User: A glycine, with no side chain to cover it, lies in a helix of this flavodoxin from Alphaproteobacteria, facing a tyrosine and a leucine of my 66-residue minibinder.

Target: MKTLLCIIHSPSNNTSLIEQKVSEKLKSETSNLNIIIKNPFFANTEDILKADGLLIGTTENLASMAGATKDFFDRNYYNVIEKKEGMPVAVWIRAGHDGTGTTIQMKSIIKGLKWRLVQEILICKGPWQNKFVDQCINLSLGFAIGLESNIY

Starting binder: NLEKKILYLRLQLKIVSPSEIPDYIAVTEEFLREVDEMLASGEADETTEDQKAEFEEILEEFKALQ

Computed backbone of the complex, before any changes:
């Protein structure tokens, strides 16, 4: 049974709705995954080392990755570098403005860790739209099913 | 499990970017080769032909997005 680690930063009611709906769909529509969902501040090296795939949900703050998500990487990078090469990763970014700065930062970190970004990063850009919930569900569930089915 | 692979691809159709389309065409073609091998080897069941048709439909949908 594979382990899916979900590191989700949800600082607002709207991003909390995304996390809630993603969590519900992952649990209801997968049958052979160990799903672990954590706030970035509470995820540690052991969580990453046990994971077979990593789903990241974050926000763009001030043209950059949210500090909580950066903190997750800062604390764990040196402990996992060269230990999880090839691990599949999927990412969404909720961005009120652009999302490209955060995307560049995310790709750079993933490349340095030699993880594998298996889908283009989903950017939920601009004022809130209800479609963002479904977009994040589709990304997350597609990634989870791909992991469960050994597609990666 | 062909059913899971079909669901996977249908979810990708909802979120695929233009740059990813050739990769998903290739993945779908690989799954079709897998299905054809099952049909030729006798490992198929009563649903396998219907599942082949679903993969063919998905392939055409990815091509139409190009």
């Amino acid at each position: 049974m594979k382990t899916l680690l979900c590191i989700i930063h949800s600082p607002s009611n709207n991003t909390s709705l995304i996390e809630q709906k993603v969590s519900e769909k992952l649990k209801s529509e997968t049958s052979n995954l160990n799903i672990i969902i954590k706030n970035p501040f509470f995820a540690n090296t052991e969580d990453i080392l046990k994971a077979d795939g990593l789903l990241i949900g974050t926000t763009e703050n001030l043209a950059s990755m949210a500090g909580a998500t950066k903190d997750f990487f800062d604390r764990n990078y040196y402990n996992v570098i060269e230990k999880k090469e090839g691990m599949p990763v999927a990412v969404w970014i909720r961005a009120g403005h652009d999302g490209t700065g955060t995307t560049i930062q995310m790709k750079s970190i993933i490349k340095g860790l030699k993880w594998r970004l298996v889908q283009e990063i989903l950017i939920c850009k601009g004022p809130w739209q209800n479609k963002f919930v479904d977009q994040c569900i589709n990304l997350s569930l597609g990634f989870a099913i791909g992991l469960e089915s050994n597609i990666y | 499990n062909l059913e899971k692979k079909i669901l996977y691809l249908r979810l990708q159709l909802k979120i695929v970017s233009p740059s990813e389309i050739p990769d998903y065409i290739a993945v779908t073609e690989e799954f079709l080769r897998e299905v054809d091998e099952m049909l030729a080897s006798g490992e198929a069941d009563e649903t396998t032909e219907d599942q082949k048709a679903e993969f063919e439909e998905i392939l055409e949908e990815f091509k139409a997005l190009q």

Expert: That is the target's G142, beneath Y8 and L11 of the binder's first helix. Every structure and binding change here is computed by a model rather than measured. Each mutant carries swaps in the binder and is compared with the parent sequence, meaning the best design so far.

User: If you tried E20D, what outcome for binding would you anticipate?

Expert: A large predicted improvement, so this becomes the parent sequence. In helix 2, aspartate keeps the hydrogen bond to the backbone of target E120 and adds contact with target Q119, although binder S17 loses its bond to E120. The shorter acid probably fits better, even with a like charge still nearby.

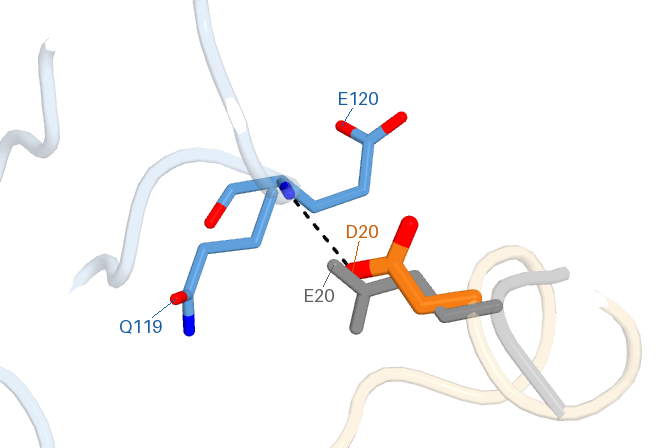
E20D beside target Q119 and E120, with the old side chain gray, the new one orange and target residues blue. The close-ups each come from a single predicted structure, whose polar contacts are dashed; the text follows the consensus of the predictions, so the two can differ.

User: What's Y8L/Y24H likely to do to binding?

Expert: Likely diminish it sharply, and the model finds no reliable placement for the binder. Y8 covers target G142, G146, I151 and Y152, whereas Y24 in helix 2 only grazes target Q119. Losing the ring over the glycines is a plausible cause, but the swaps aren't separated.

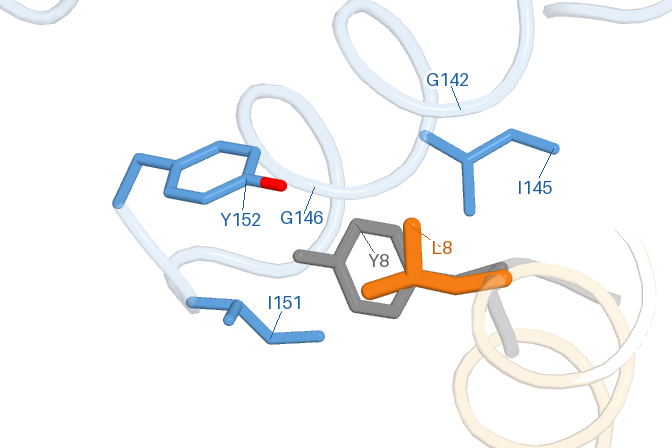
Y8L with target G142, I145, G146, I151 and Y152.

User: Does the T47S mutant enhance binding?

Expert: No, predicted binding is about the same, and the parent sequence stays. Neither side chain at this helix 3 position makes lasting contact with the target.

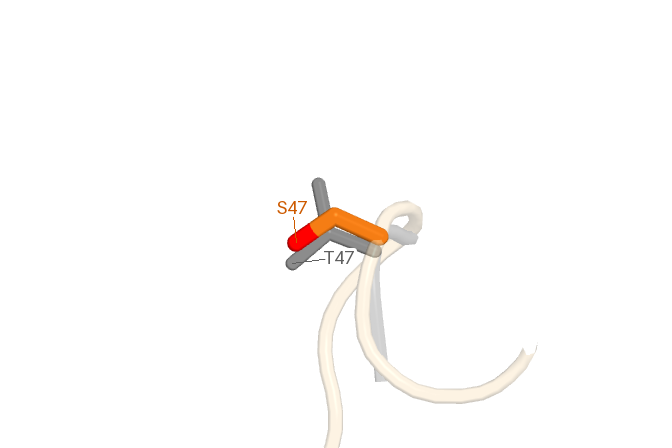
T47S, with no target residue close enough to draw.

User: What would you anticipate from Q12H/D20E?

Expert: A large predicted decline. In helix 1, histidine touches target Q119 and G142 but lacks glutamine's hydrogen bond to Q119, while position 20 loses its own Q119 contact. Glutamate there is already disfavored, so histidine's share is unclear.

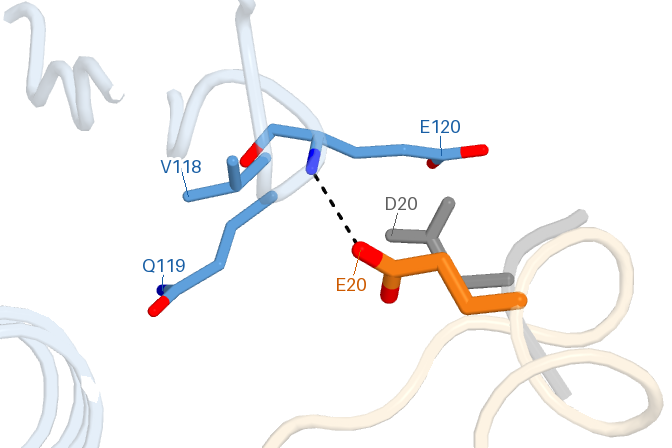
D20E beside target V118, Q119 and E120.

User: What's Y8F likely to do?

Expert: Likely diminish binding. Phenylalanine covers the same target patch plus I145, but binder K14 loses target N138, and binder D20 loses both its contact with target Q119 and its backbone bond to E120. The tyrosine hydroxyl may help seat the whole binder, though it shows no hydrogen bond to the target.

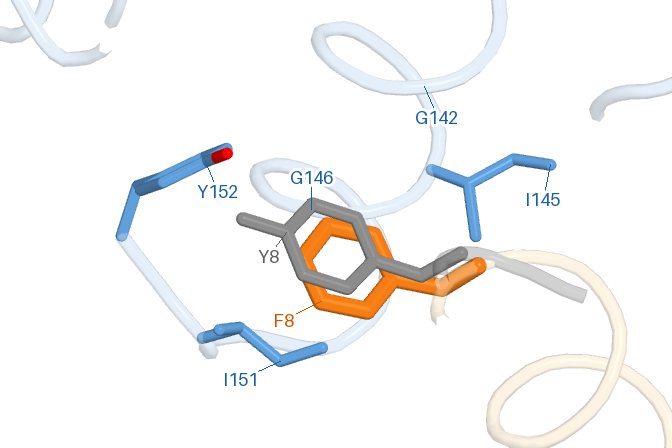
Y8F against target G142, I145, G146, I151 and Y152.

User: Does K14L enhance binding?

Expert: No, it reduces predicted binding. The helix 1 lysine rests against target N138, which leucine hardly reaches. A long, flexible side chain may suit that polar neighbor better than a branched, oily one.

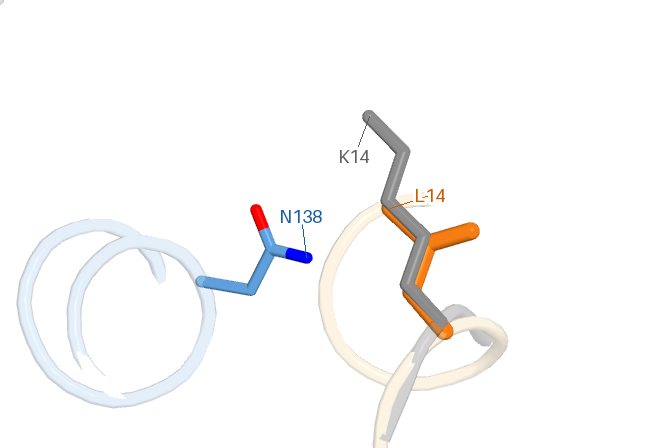
K14L beside target N138.

User: If you tried I15V, what would you expect?

Expert: A steep decline in modelled binding. Isoleucine in helix 1 spans target Q135, N138 and L139, while valine reaches only N138. Being one carbon smaller apparently leaves this patch underfilled.

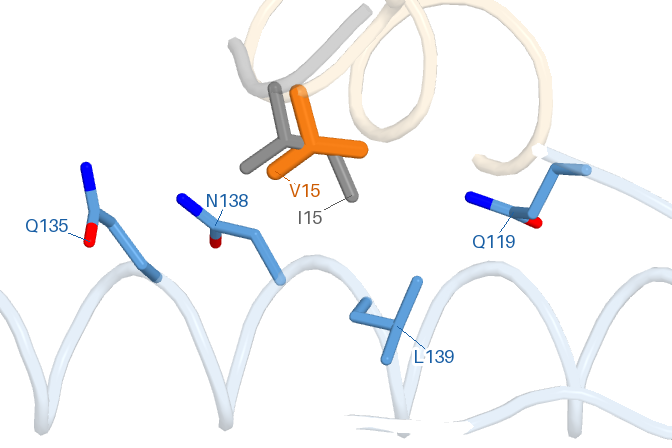
I15V with target Q119, Q135, N138 and L139.

User: What's Q12N likely to do to binding?

Expert: Likely enhance it, and the swap is carried forward. Asparagine keeps the hydrogen bond to target Q119, and binder Y24 now forms one to Q119 too. The shorter amide may leave room for both partners.

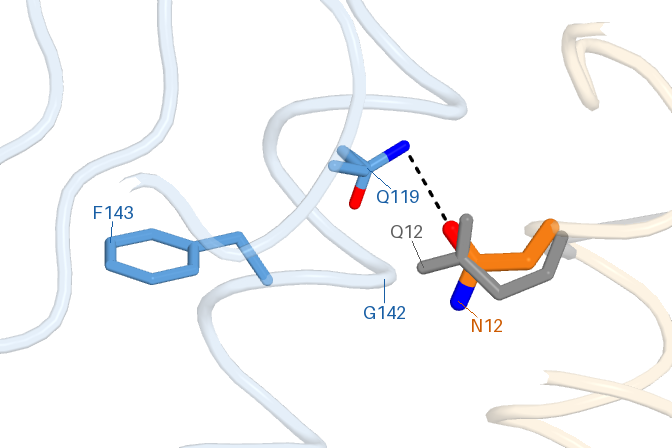
Q12N near target Q119, G142 and F143.

User: Does the L7K/T47F mutant enhance binding?

Expert: Yes, it is predicted to, and both swaps join the parent sequence. In helix 1, lysine preserves leucine's contact with target I145 and adds a salt bridge to target E29. F47 has no stable target contact, so the bridge is the likelier explanation, though neither swap is tested alone.

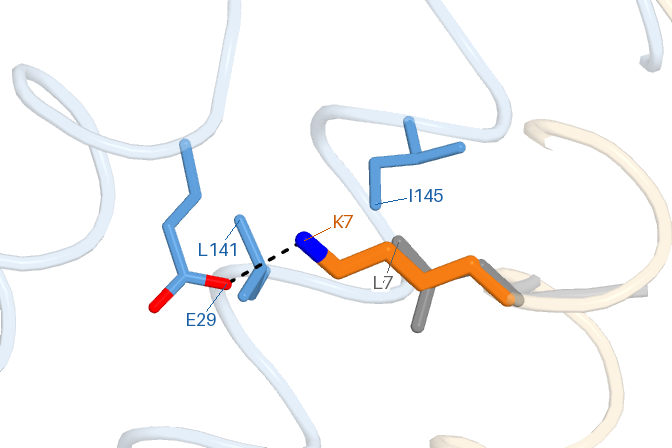
L7K with target E29, L141 and I145.

User: What outcome would you anticipate for D20E/E43D?

Expert: A large computed decline. Glutamate still bonds to the backbone of target E120, but binder Y24 loses its bond to target Q119 and binder I15 loses target Q135. Loop position 43 has no steady partner either way. The longer acid may shift the binder, consistent with the earlier comparisons at position 20.

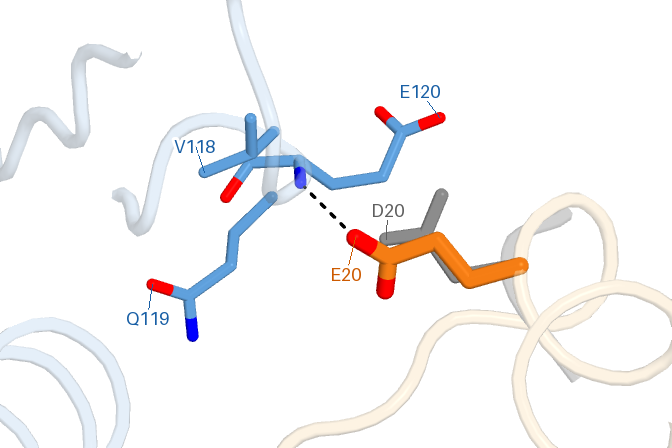
D20E with target V118, Q119 and E120.

User: What's E60A likely to do?

Expert: Likely nothing, so it isn't kept. This helix 3 position engages the target with neither glutamate nor alanine.

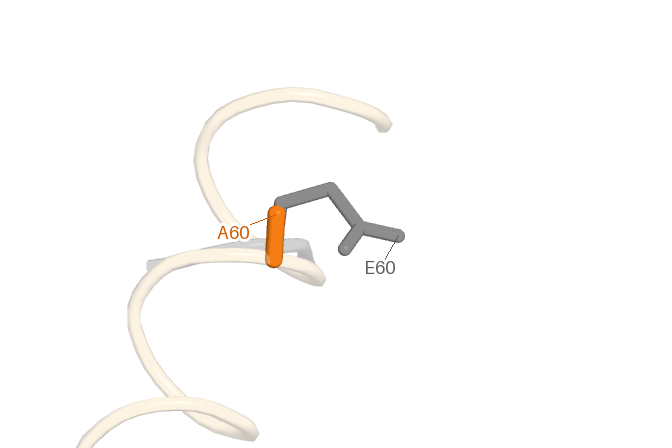
E60A, with no target residue within drawing range.

User: Does F31R enhance binding?

Expert: No, predicted binding falls sharply, with no dependable bound arrangement. The helix 2 phenylalanine lies against target I151, and a charged arginine is probably a poor partner for that hydrocarbon side chain.

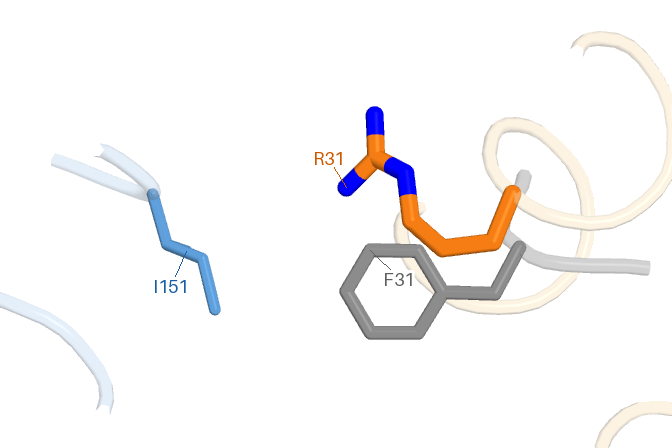
F31R beside target I151.

User: If you tried S17R, what would you anticipate?

Expert: A large predicted decline, and the model cannot settle on how the binder docks. The small loop serine sits against target E120. Arginine might seem a natural match for that acid, but there may be too little room for it.

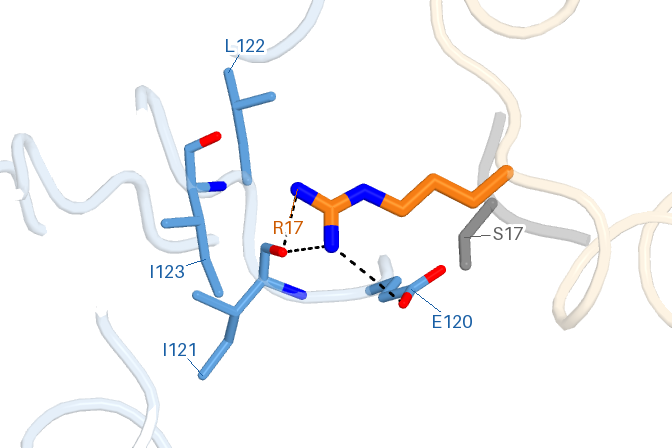
S17R near target E120, I121, L122 and I123.

User: What's P22D likely to do to binding?

Expert: Likely nothing, and the parent sequence stands. Neither residue at this helix 2 position holds on to the target. The close approach of like charges between binder D20 and target E120 disappears, without evident benefit.

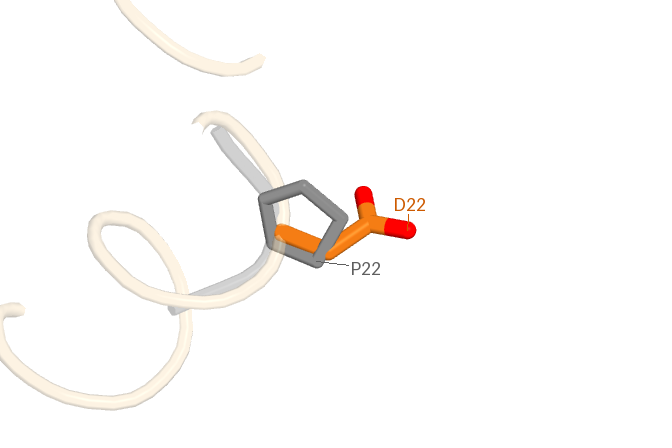
P22D, with no target residue near enough to show.

User: Does the F31I mutant enhance binding?

Expert: No, it greatly reduces modelled binding. Isoleucine loses the contact with target I151, and binder I15 slips off target Q135. Together with F31R, this suggests the position needs the ring's reach as well as its hydrophobicity.

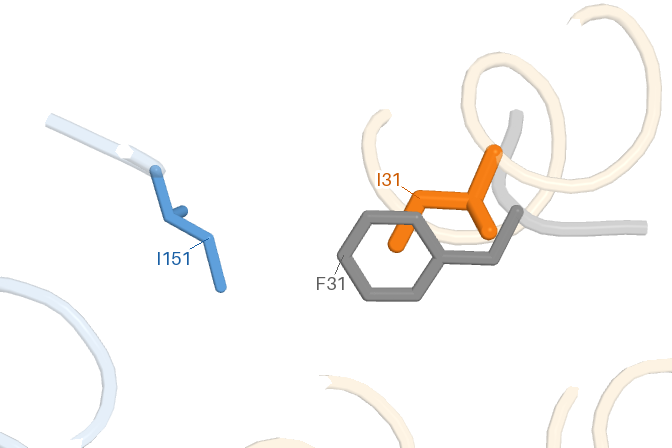
F31I beside target I151.

User: What would you expect from K14E/T48V?

Expert: Essentially no predicted change, so neither swap is kept. Glutamate only brushes target N138, and position 48 in helix 3 has no lasting target contact before or after. Since K14L loosens the same contact and fares worse, polarity may matter more at 14 than touching N138, unless T48V is compensating.

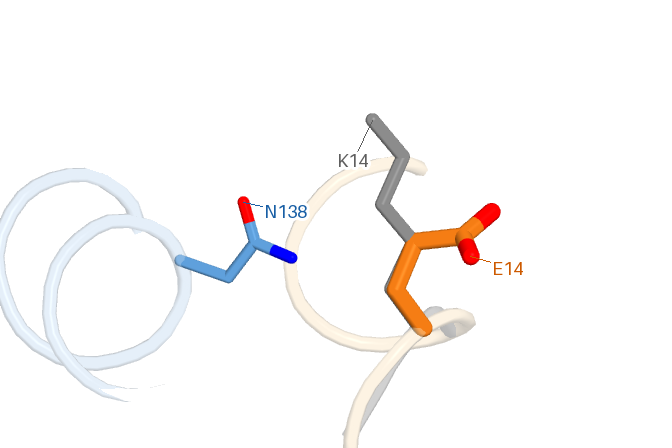
K14E beside target N138.

User: What's V27T likely to do?

Expert: Likely enhance binding, and it enters the parent sequence. A hydroxyl replaces a methyl in helix 2, but neither residue steadily touches the target, so the contacts don't explain the gain.

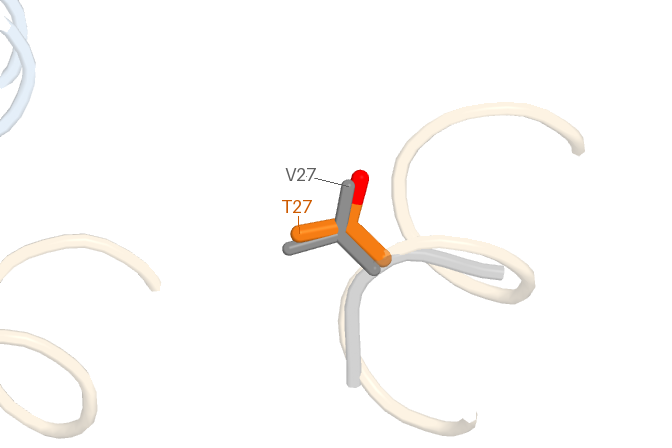
V27T, with no target residue close enough to appear.

User: Does K4Y enhance binding?

Expert: No, expected binding is much weaker. Tyrosine at this helix 1 position keeps the hydrogen bond to target S31 but gives up lysine's packing and salt bridge with target E148. The positive charge appears to be what is missed.

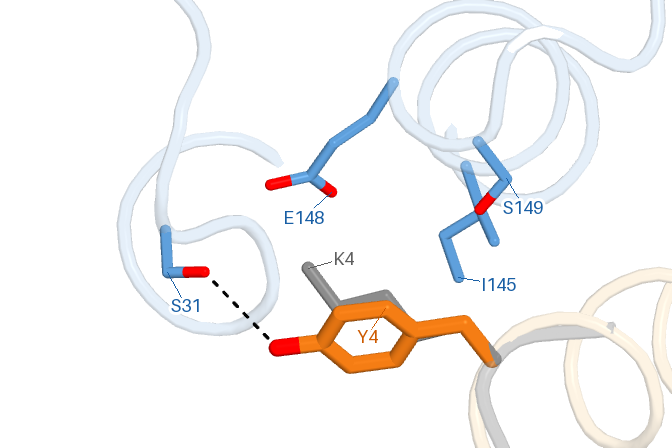
K4Y with target S31, I145, E148 and S149.

User: If you tried K7W, what would you anticipate?

Expert: A large predicted decline. Tryptophan touches both E29 and I145 of the target but cannot form the salt bridge, which suggests that bulk is no substitute for charge pairing here.

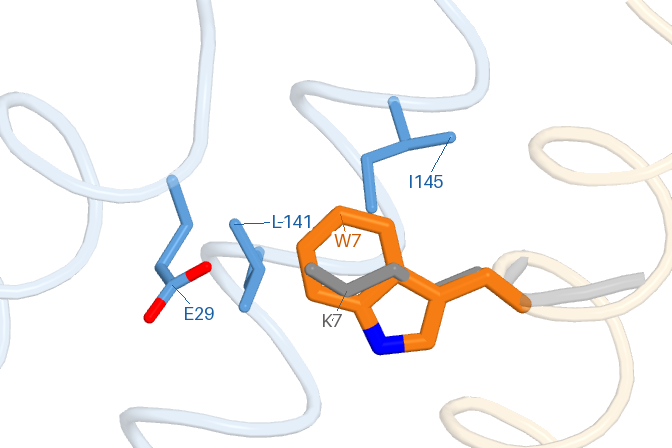
K7W with target E29, L141 and I145.

User: Which design comes out best overall?

Expert: The one carrying L7K/Q12N/E20D/V27T/T47F. It is predicted to bind far better than the start, and its interface is modelled with confidence.

Final binder: NLEKKIKYLRLNLKIVSPSDIPDYIATTEEFLREVDEMLASGEADEFTEDQKAEFEEILEEFKALQ

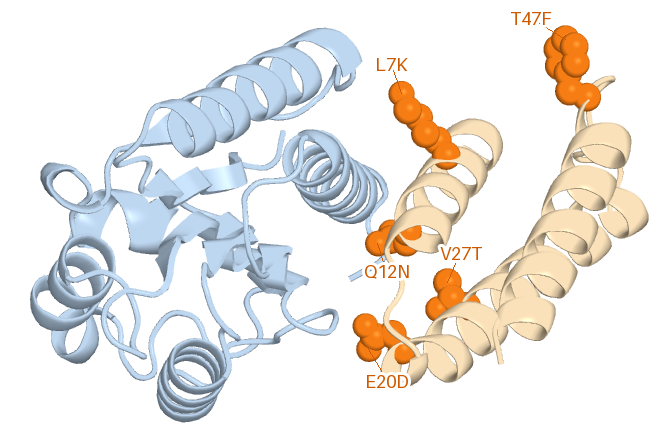
The whole final complex, with the target pale blue, the binder pale orange and side chains that differ from the start as orange spheres.

User: So what does this target want from a binder?

Expert: The predictions favor a well-filled hydrophobic center. Binder Y8 lies over target G142 and G146, the ring of F31 reaches target I151, and I15 spans target Q135, N138 and L139. Binder L11 also sits in this patch, though no mutant tests it.

Around that center, they favor lysines at binder positions 4 and 7, paired with target E148 and E29 respectively. The target's Q119 and E120 loop is best met by short polar side chains, namely binder N12, S17 and D20, with a further hydrogen bond from Y24. Position 14 seems to prefer a polar residue, and threonine is favored at 27 for reasons the contacts don't reveal.

They argue against trimming Y8 or I15, replacing the F31 ring, trading the paired lysines for aromatics, crowding position 17 with arginine, or lengthening D20 to glutamate.